# Reshaping a nanobody against ribosomal protein uL29

The starting design is a 126-residue nanobody modelled against a helical surface of large ribosomal subunit protein uL29 from Granulicella. All structures and binding effects here are computed, not measured, and may be mistaken.

Target sequence: MELEKIRSLSEEELKGEEAKAAEQLFRIRFAKSLGKQEGVSKIRSLKLDIARFKTIARERQLATAKAGKE

Starting design: QVQLVESGGGLVQPGGSLRLSCAASGSTYVSLYQGWYRQAPGKQRELVAHITEDGSTNYADSVKGRFTISRDNAKNTVYLQMNSLKPEDTAVYYCNEMSVDVSDDSDDDGELYESWGQGTQVTVSS

Here is the predicted structure of the unmutated complex.
């Protein structure tokens, strides 16, 4: 997913996209454990997407906390 | 893990300048967020500046207009240019990075790993 698109997502949309990517990772890894290679090439991009979702959510939390403290 | 090495600290007079460097190493990690924090004696560690994956920057109010964070991706190095230094800028400065291991042989789900350098002392004394 493009980083510009990810920055356009709401807090709830970010959580939804993270959950979708995590489910895809689970399915790919489960199939891989059974000897199926479908989607293994996507593991890297899915992990990167999840990390980006988490990072952008953290940036927003830090931005709202700057006015006070924590 | 990612290893971070700071350099460029030292002693400077008020109004002077210093440039901190933070070199990163690590082969399977992708950096998402890099920043500088500082901790003065008896105080909590505070954010000074950060730079995101797409190059957006953010600064603490106390350093805006005086400090500039930048990144050289070819050298895997982040810089903090500190101008118009004040005695209250005296602290240990720490480089920080949030990264992800994108290898396909780990079973994590894009977990963020936080890495810190050893710190470099900046002293601004009259």
């Amino acid at each position: 997913m493009e980083l510009e698109k990810i920055r356009s997502l709401s807090e709830e949309e970010l959580k939804g996209e993270e959950a979708k990517a995590a489910e895809q990772l689970f399915r790919i890894r489960f199939a891989k454990s059974l000897g199926k290679q479908e989607g293994v090439s996507k593991i890297r991009s899915l992990k990167l997407d999840i990390a980006r979702f988490k990072t952008i959510a953290r940036e927003r939390q830090l931005a709202t906390a700057k006015a006070g403290k924590e | 893990q990612v290893q971070l090495v700071e350099s460029g600290g030292g002693l400077v007079q008020p109004g002077g300048s210093l440039r901190l460097s933070c070199a990163a190493s690590g082969s399977t990690y992708v950096s998402l967020y890099q920043g500088w924090y500082r901790q003065a004696p008896g105080k909590q560690r505070e954010l000074v500046a950060h730079i995101t994956e797409d190059g957006s920057t953010n600064y603490a109010d106390s350093v805006k207009g005086r400090f500039t964070i930048s990144r050289d991706n070819a050298k895997n190095t982040v810089y903090l240019q500190m101008n118009s230094l004040k005695p209250e800028d005296t602290a240990v400065y720490y480089c920080n990075e949030m990264s992800v291991d994108v290898s396909d042989d780990s079973d994590d789900d894009g977990e963020l790993y936080e890495s810190w350098g050893q710190g470099t002392q900046v002293t601004v004394s009259s």

Numbering is sequential along each chain, without an antibody numbering scheme. The binder's Val30 and Leu32 in CDR1, with Val100, Val102 and Leu112 in CDR3, cover a strip formed by the target's Arg44, Leu48, Ala51, Lys54 and Thr55. In CDR2, Glu53 and Asp54 rest on the target's Leu3 and form salt bridges with its Arg52 and Arg7, respectively. An acidic stretch of CDR3 engages the target's Arg29 and Lys47.

Each variant is built on the running best and compared with it, beginning with this design.

## V30I and S106K

Predicted binding with V30I and S106K is essentially unchanged. Ile30 covers the target's Leu48 as valine did. Lys106 keeps the backbone hydrogen bond to the target's Arg29 but loses serine's bond to Lys47, which seems dispensable here. Neither substitution is kept.

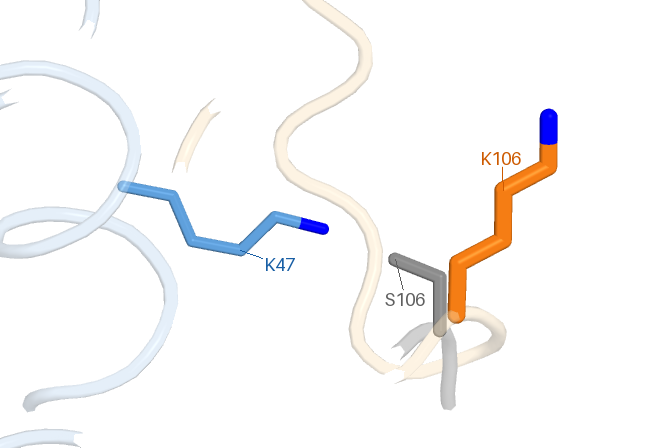
S106K beside the target's Lys47, with the old side chain gray, the new one orange and target residues blue, as in all close-ups. Each close-up shows one of several predicted models, with close polar atoms joined by dashes; a bond that most other predictions lack is treated as absent in the text.

## V30I and V102T

In the modelled complex, V30I with V102T is about affinity-neutral. Ile30 again meets the target's Leu48, and threonine, shaped much like valine, still lies against Arg44 and Leu48. The binder's Thr52 gains a hydrogen bond to the target's Arg7, but the starting design stays.

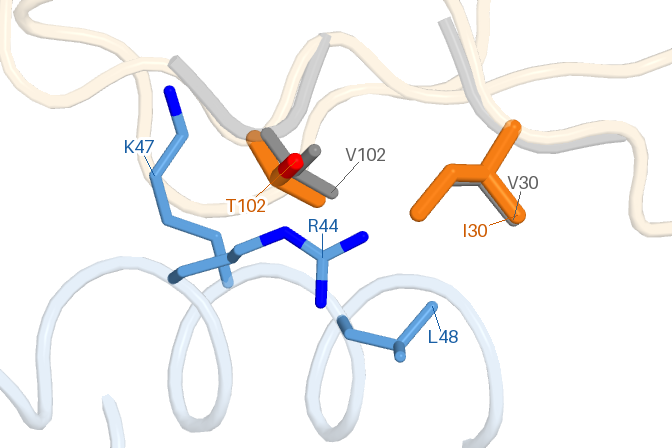
V102T and V30I with the target's Arg44, Lys47 and Leu48.

## D54Y, N58E and V102P

Predicted affinity for the D54Y, N58E and V102P variant goes down, and it is set aside. No reliable pose emerges. Tyrosine cannot reproduce Asp54's salt bridge to the target's Arg7, and proline may constrain CDR3, while Asn58 had no stable contact to lose. Their effects cannot be separated.

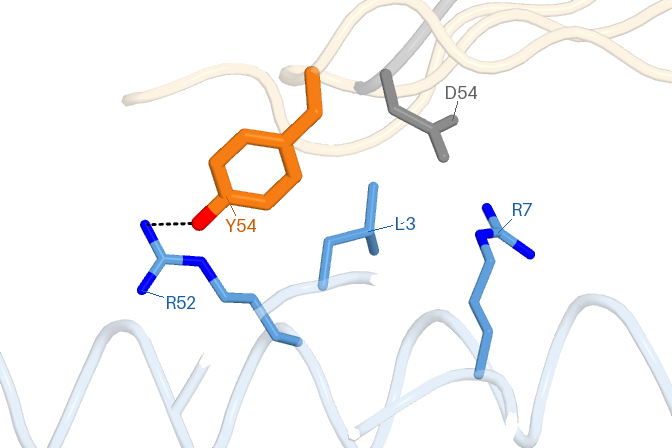
D54Y with the target's Leu3, Arg7 and Arg52.

## V30W and T52G

With V30W and T52G, modelled binding appears largely unaffected, and neither is kept. Trp30 reaches the target's Arg44 as well as Leu48, and the binder's Tyr33 now touches the target's Glu59. Position 52 only grazes the target's Arg7 and Glu59 either way. Position 30 apparently has room for bulk without rewarding it.

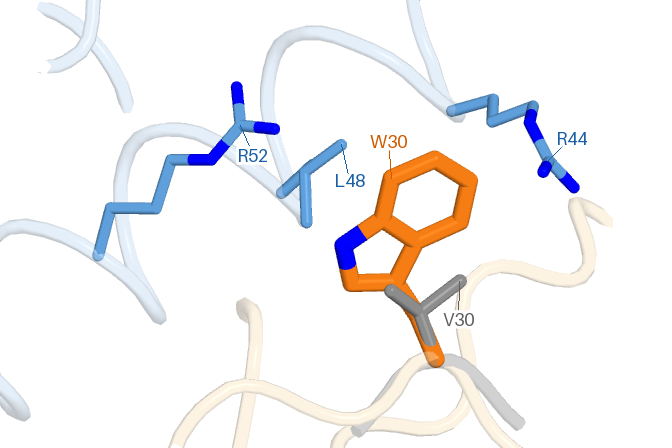
V30W with the target's Arg44, Leu48 and Arg52.

## V30I and Y59F

The V30I and Y59F variant is predicted to bind about as strongly as the running best. Ile30 stays on the target's Leu48. The Phe59 backbone gains a hydrogen bond to the target's Lys66, and Thr52 gains one to Arg7. These extra bonds bring no clear benefit, and the starting design remains.

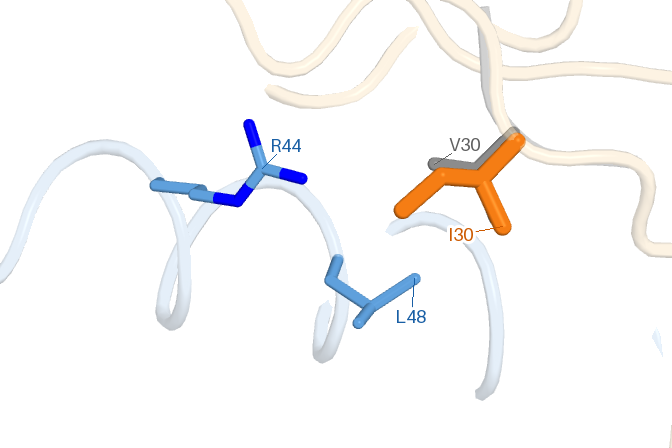
V30I with the target's Arg44 and Leu48.

## L32F, D108L and L112Y

Predicted binding is weakened by L32F, D108L and L112Y together, and the pose becomes uncertain. Both original leucines sat against the target's small Ala51, where aromatic rings may fit poorly. Leu108 also removes the charge that paired with the target's Lys47. The set is dropped.

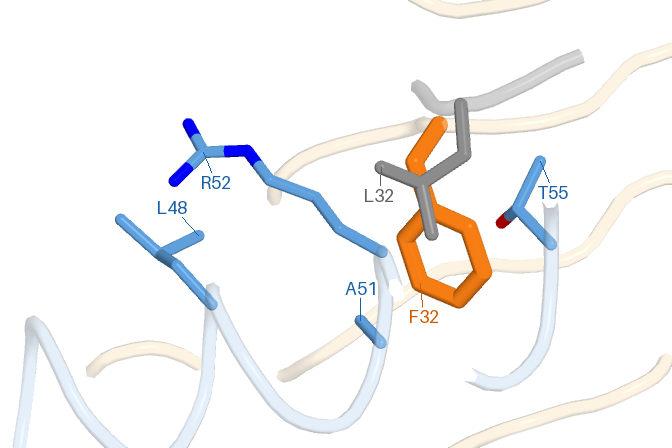
L32F with the target's Leu48, Ala51, Arg52 and Thr55.

## E53D and D54S

E53D with D54S is computed to reduce affinity, so neither is kept. The model offers no dependable pose. One acid is shortened and the other removed, which plausibly loosens CDR2's hold on the target's Leu3, Arg7 and Arg52.

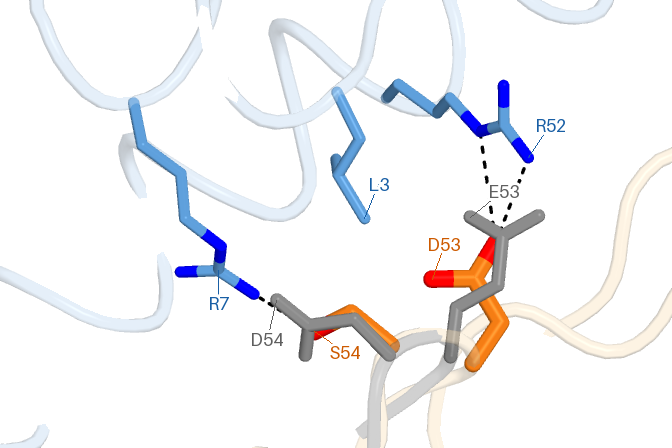
E53D and D54S with the target's Leu3, Arg7 and Arg52.

## L32R, M98E and D104Y

Predicted affinity falls sharply with L32R, M98E and D104Y, and the variant is discarded without a trustworthy pose. Arg32 puts a charge where leucine covered the target's Ala51 and Thr55. Glu98 adds one where methionine brushed Arg58, and Tyr104 adds bulk where aspartate touched Ile43. Any of these could be responsible.

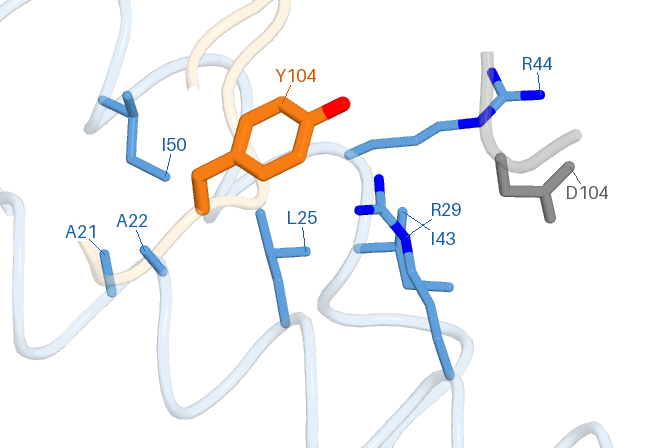
D104Y laid onto the earlier design's pose, with target residues including Leu25, Arg29 and Ile43.

## Y33M

With Y33M, modelled binding appears greatly enhanced. Tyr33 had no stable contact, whereas Met33 lies against the target's Thr55 and Glu59. The slender, flexible side chain probably settles against the helix more easily than a rigid ring.

Elsewhere, the binder's Thr52 gains a hydrogen bond to the target's Glu59 and its Asp61 a salt bridge to Lys66, while Val30 draws back from Leu48. This variant becomes the running best.

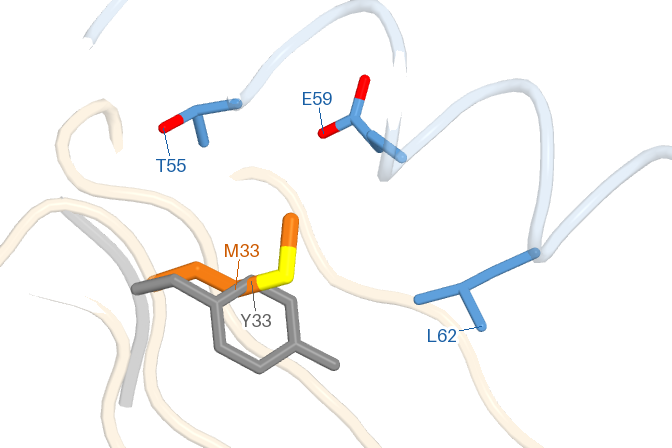
Y33M with the target's Thr55, Glu59 and Leu62.

## E53D and M98E

The E53D and M98E variant is expected to bind far less strongly and is dropped. Asp53 keeps the salt bridge to the target's Arg52 but no longer nestles against Leu3 and Arg52. Glu98 trades packing on the target's Arg58 for a salt bridge, and Asp61 loses its bridge to Lys66. Charge pairing seems a poor replacement for nonpolar contact here, though neither substitution is tested alone.

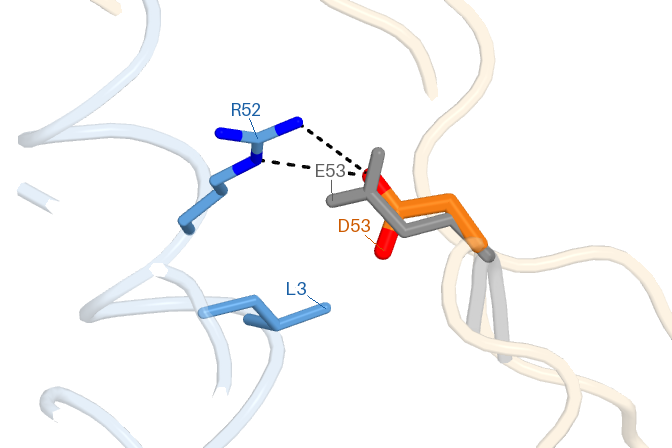
E53D with the target's Leu3 and Arg52.

## L32I

Predicted binding is greatly weakened by L32I, so leucine stays. Isoleucine, which branches closer to the backbone, keeps the target's Thr55 but loses Ala51. The binder's Asn58 and Tyr59 also lose hydrogen bonds to the target's Lys66, and new contacts elsewhere do not compensate. Since the two residues are isomers, shape is the likely cause.

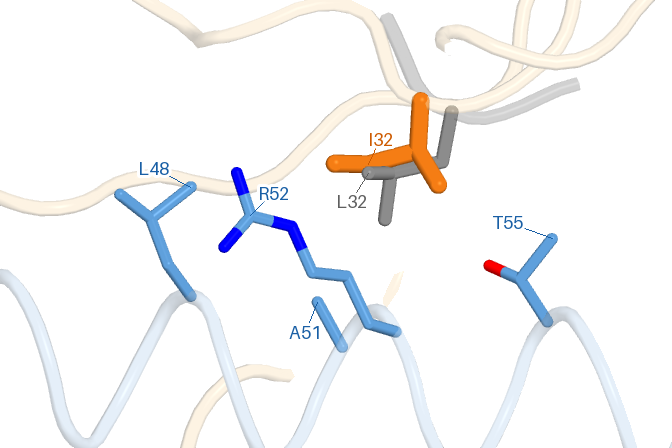
L32I with the target's Leu48, Ala51, Arg52 and Thr55.

## L112F

In the model, L112F strongly reduces affinity and is not kept. Phe112 still touches the target's Lys54 but leaves Ala51, and the binder's Asp61 loses its bridge to Lys66. As at position 32, a large predicted loss accompanies lost contact with Ala51, suggesting a close fit around that alanine.

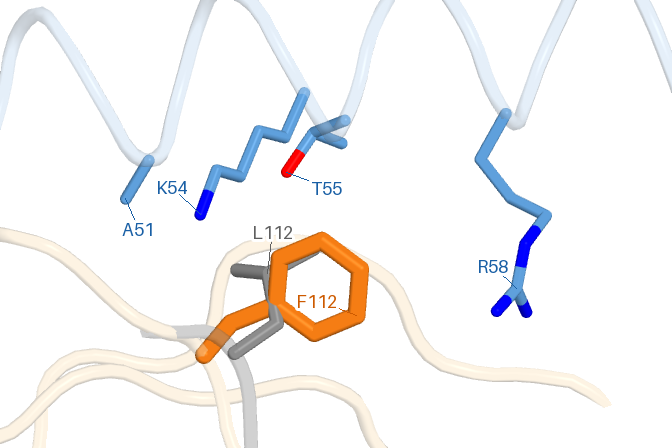
L112F with the target's Ala51, Lys54, Thr55 and Arg58.

## V30I, N58D and D108S

Predicted affinity goes up with V30I, N58D and D108S, and all three are carried forward. Ile30 restores packing on the target's Leu48. Asp58 turns a hydrogen bond with the target's Lys66 into a salt bridge, as Asp61 loses its own. Ser108 replaces a salt bridge to the target's Lys47 with side-chain and backbone hydrogen bonds, while still holding Arg29.

The binder's His50 also gains contact with the target's Leu62, and Asp101 loses its bond to Lys47. No single substitution can take the credit.

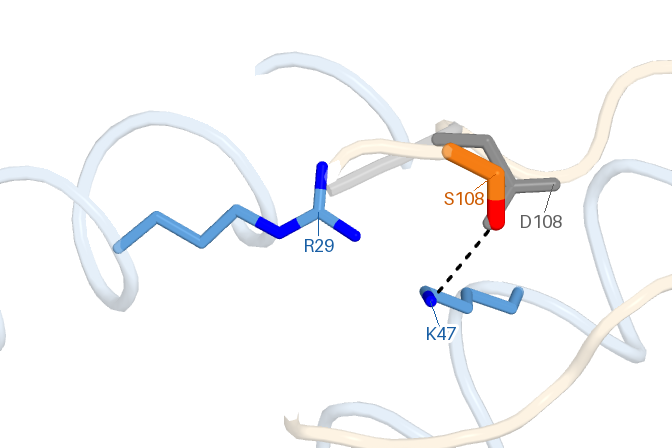
D108S with the target's Arg29 and Lys47.

## I30L, M33V and V100T

With I30L, M33V and V100T, modelled binding appears greatly diminished, and the pose shifts. Leu30 moves from the target's Leu48 to Arg44. The shorter Val33 loses Glu59 and lies over Ala51, Arg52 and Thr55, while polar Thr100 leaves Ala51 for Lys47. The binder's Leu32 also slips off the target's Thr55. The nonpolar patch seems to have slid along the helix, and the set is dropped.

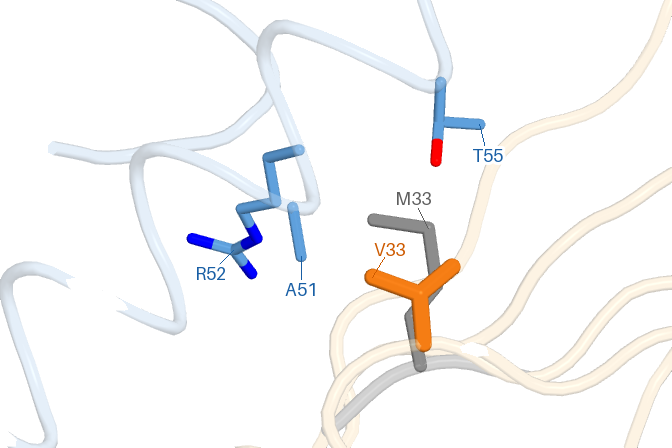
M33V with the target's Ala51, Arg52 and Thr55, the old binder laid onto the new pose.

## M98L and S103D

The M98L and S103D variant is predicted to bind more strongly and becomes the running best. Leu98 packs against the target's Arg58 as methionine did, and Asp103 keeps the backbone bond to Lys47. The binder's Asp105 gains a salt bridge to the target's Lys32, while contacts with Leu25 and Leu62 are trimmed. Extra negative charge may suit this basic surface, but the contacts do not say which substitution helps.

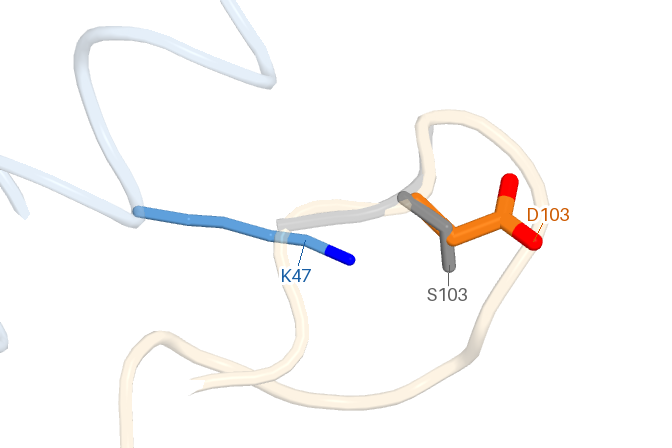
S103D with the target's Lys47.

## D54Y

Predicted binding is weakened by D54Y alone, so aspartate stays. Tyr54 spreads over the target's Leu3, Arg7 and Ile56 and hydrogen-bonds to Glu59, but gives up the Arg7 salt bridge. The binder's Met33 and Thr52 both lose Glu59. The ring apparently displaces better interactions than it supplies.

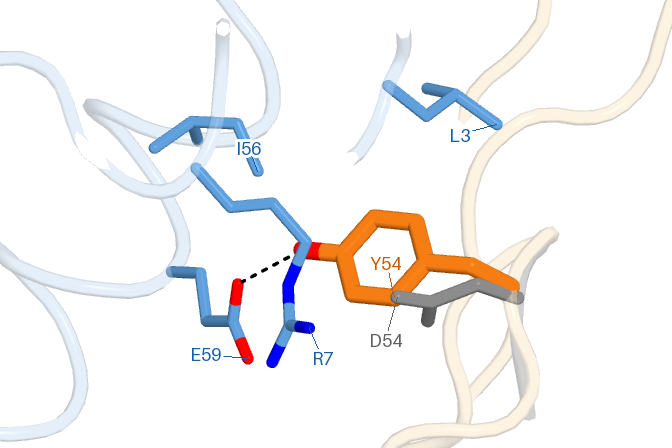
D54Y with the target's Leu3, Arg7, Ile56 and Glu59.

## D109S

D109S is roughly affinity-neutral in the model and is not adopted. A hydrogen bond to the target's Arg29 replaces the salt bridge, suggesting that a polar partner suffices here.

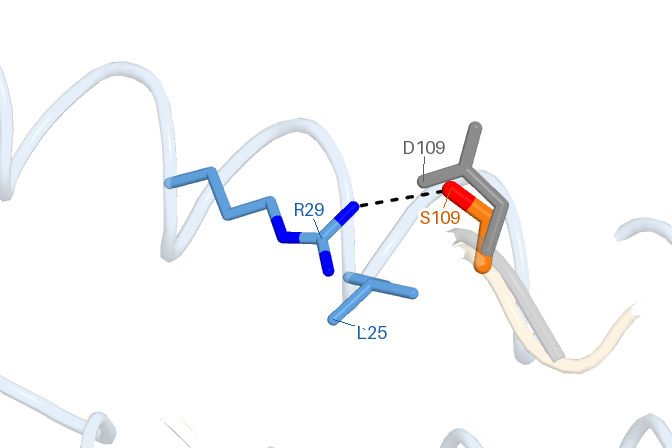
D109S with the target's Leu25 and Arg29.

## V102D and S108Y

Predicted affinity goes down with V102D and S108Y, and both are dropped. Asp102 forms a salt bridge with the target's Arg44 but stops covering Leu48. Tyr108 keeps its backbone bond to the target's Arg29 but loses Lys47. The binder's Ser106 also loses a bond to that lysine, although Asp101 regains one. Either lost packing or a disturbed loop could explain the result.

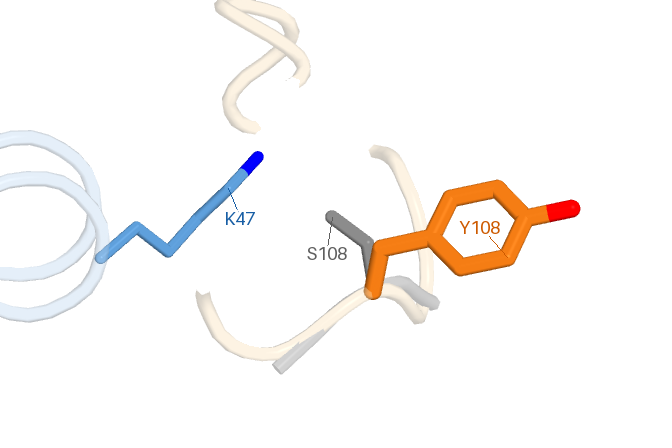
S108Y with the target's Lys47.

## What this target wants from a binder

The best design overall carries V30I, Y33M, N58D, M98L, S103D and D108S. Its interface is confidently modelled, and its predicted binding is far better than the starting design's.

Final design: QVQLVESGGGLVQPGGSLRLSCAASGSTYISLMQGWYRQAPGKQRELVAHITEDGSTDYADSVKGRFTISRDNAKNTVYLQMNSLKPEDTAVYYCNELSVDVDDDSDSDGELYESWGQGTQVTVSS

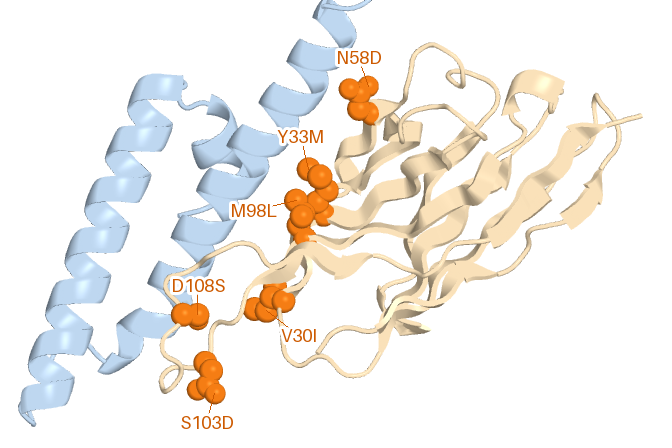
The final complex, with the target pale blue, the binder pale orange and side chains that differ from the start as orange spheres.

The predictions favor a closely fitted aliphatic center. The binder's Leu32 and Leu112, alongside Val100, cover the target's Ala51, and Met33 reaches Thr55 and Glu59. Leucine or methionine at binder position 98 suits the target's Arg58. Positions 30 and 102, over the target's Leu48, are more forgiving: 30 accepts valine, isoleucine or tryptophan, and 102 valine or threonine.

Around this center, the predictions favor acids facing basic residues: the binder's Glu53, Asp54, Asp58 and Asp105 pair with the target's Arg52, Arg7, Lys66 and Lys32, respectively. Small polar residues and backbone hydrogen bonds in CDR3 suit the target's Arg29 and Lys47.

The clearest substitutions to avoid are isoleucine at binder position 32, phenylalanine at 112 and tyrosine at 54. Evidence from combined substitutions also argues against shortening Glu53, placing acids at 98 or 102, and putting bulky residues at 108.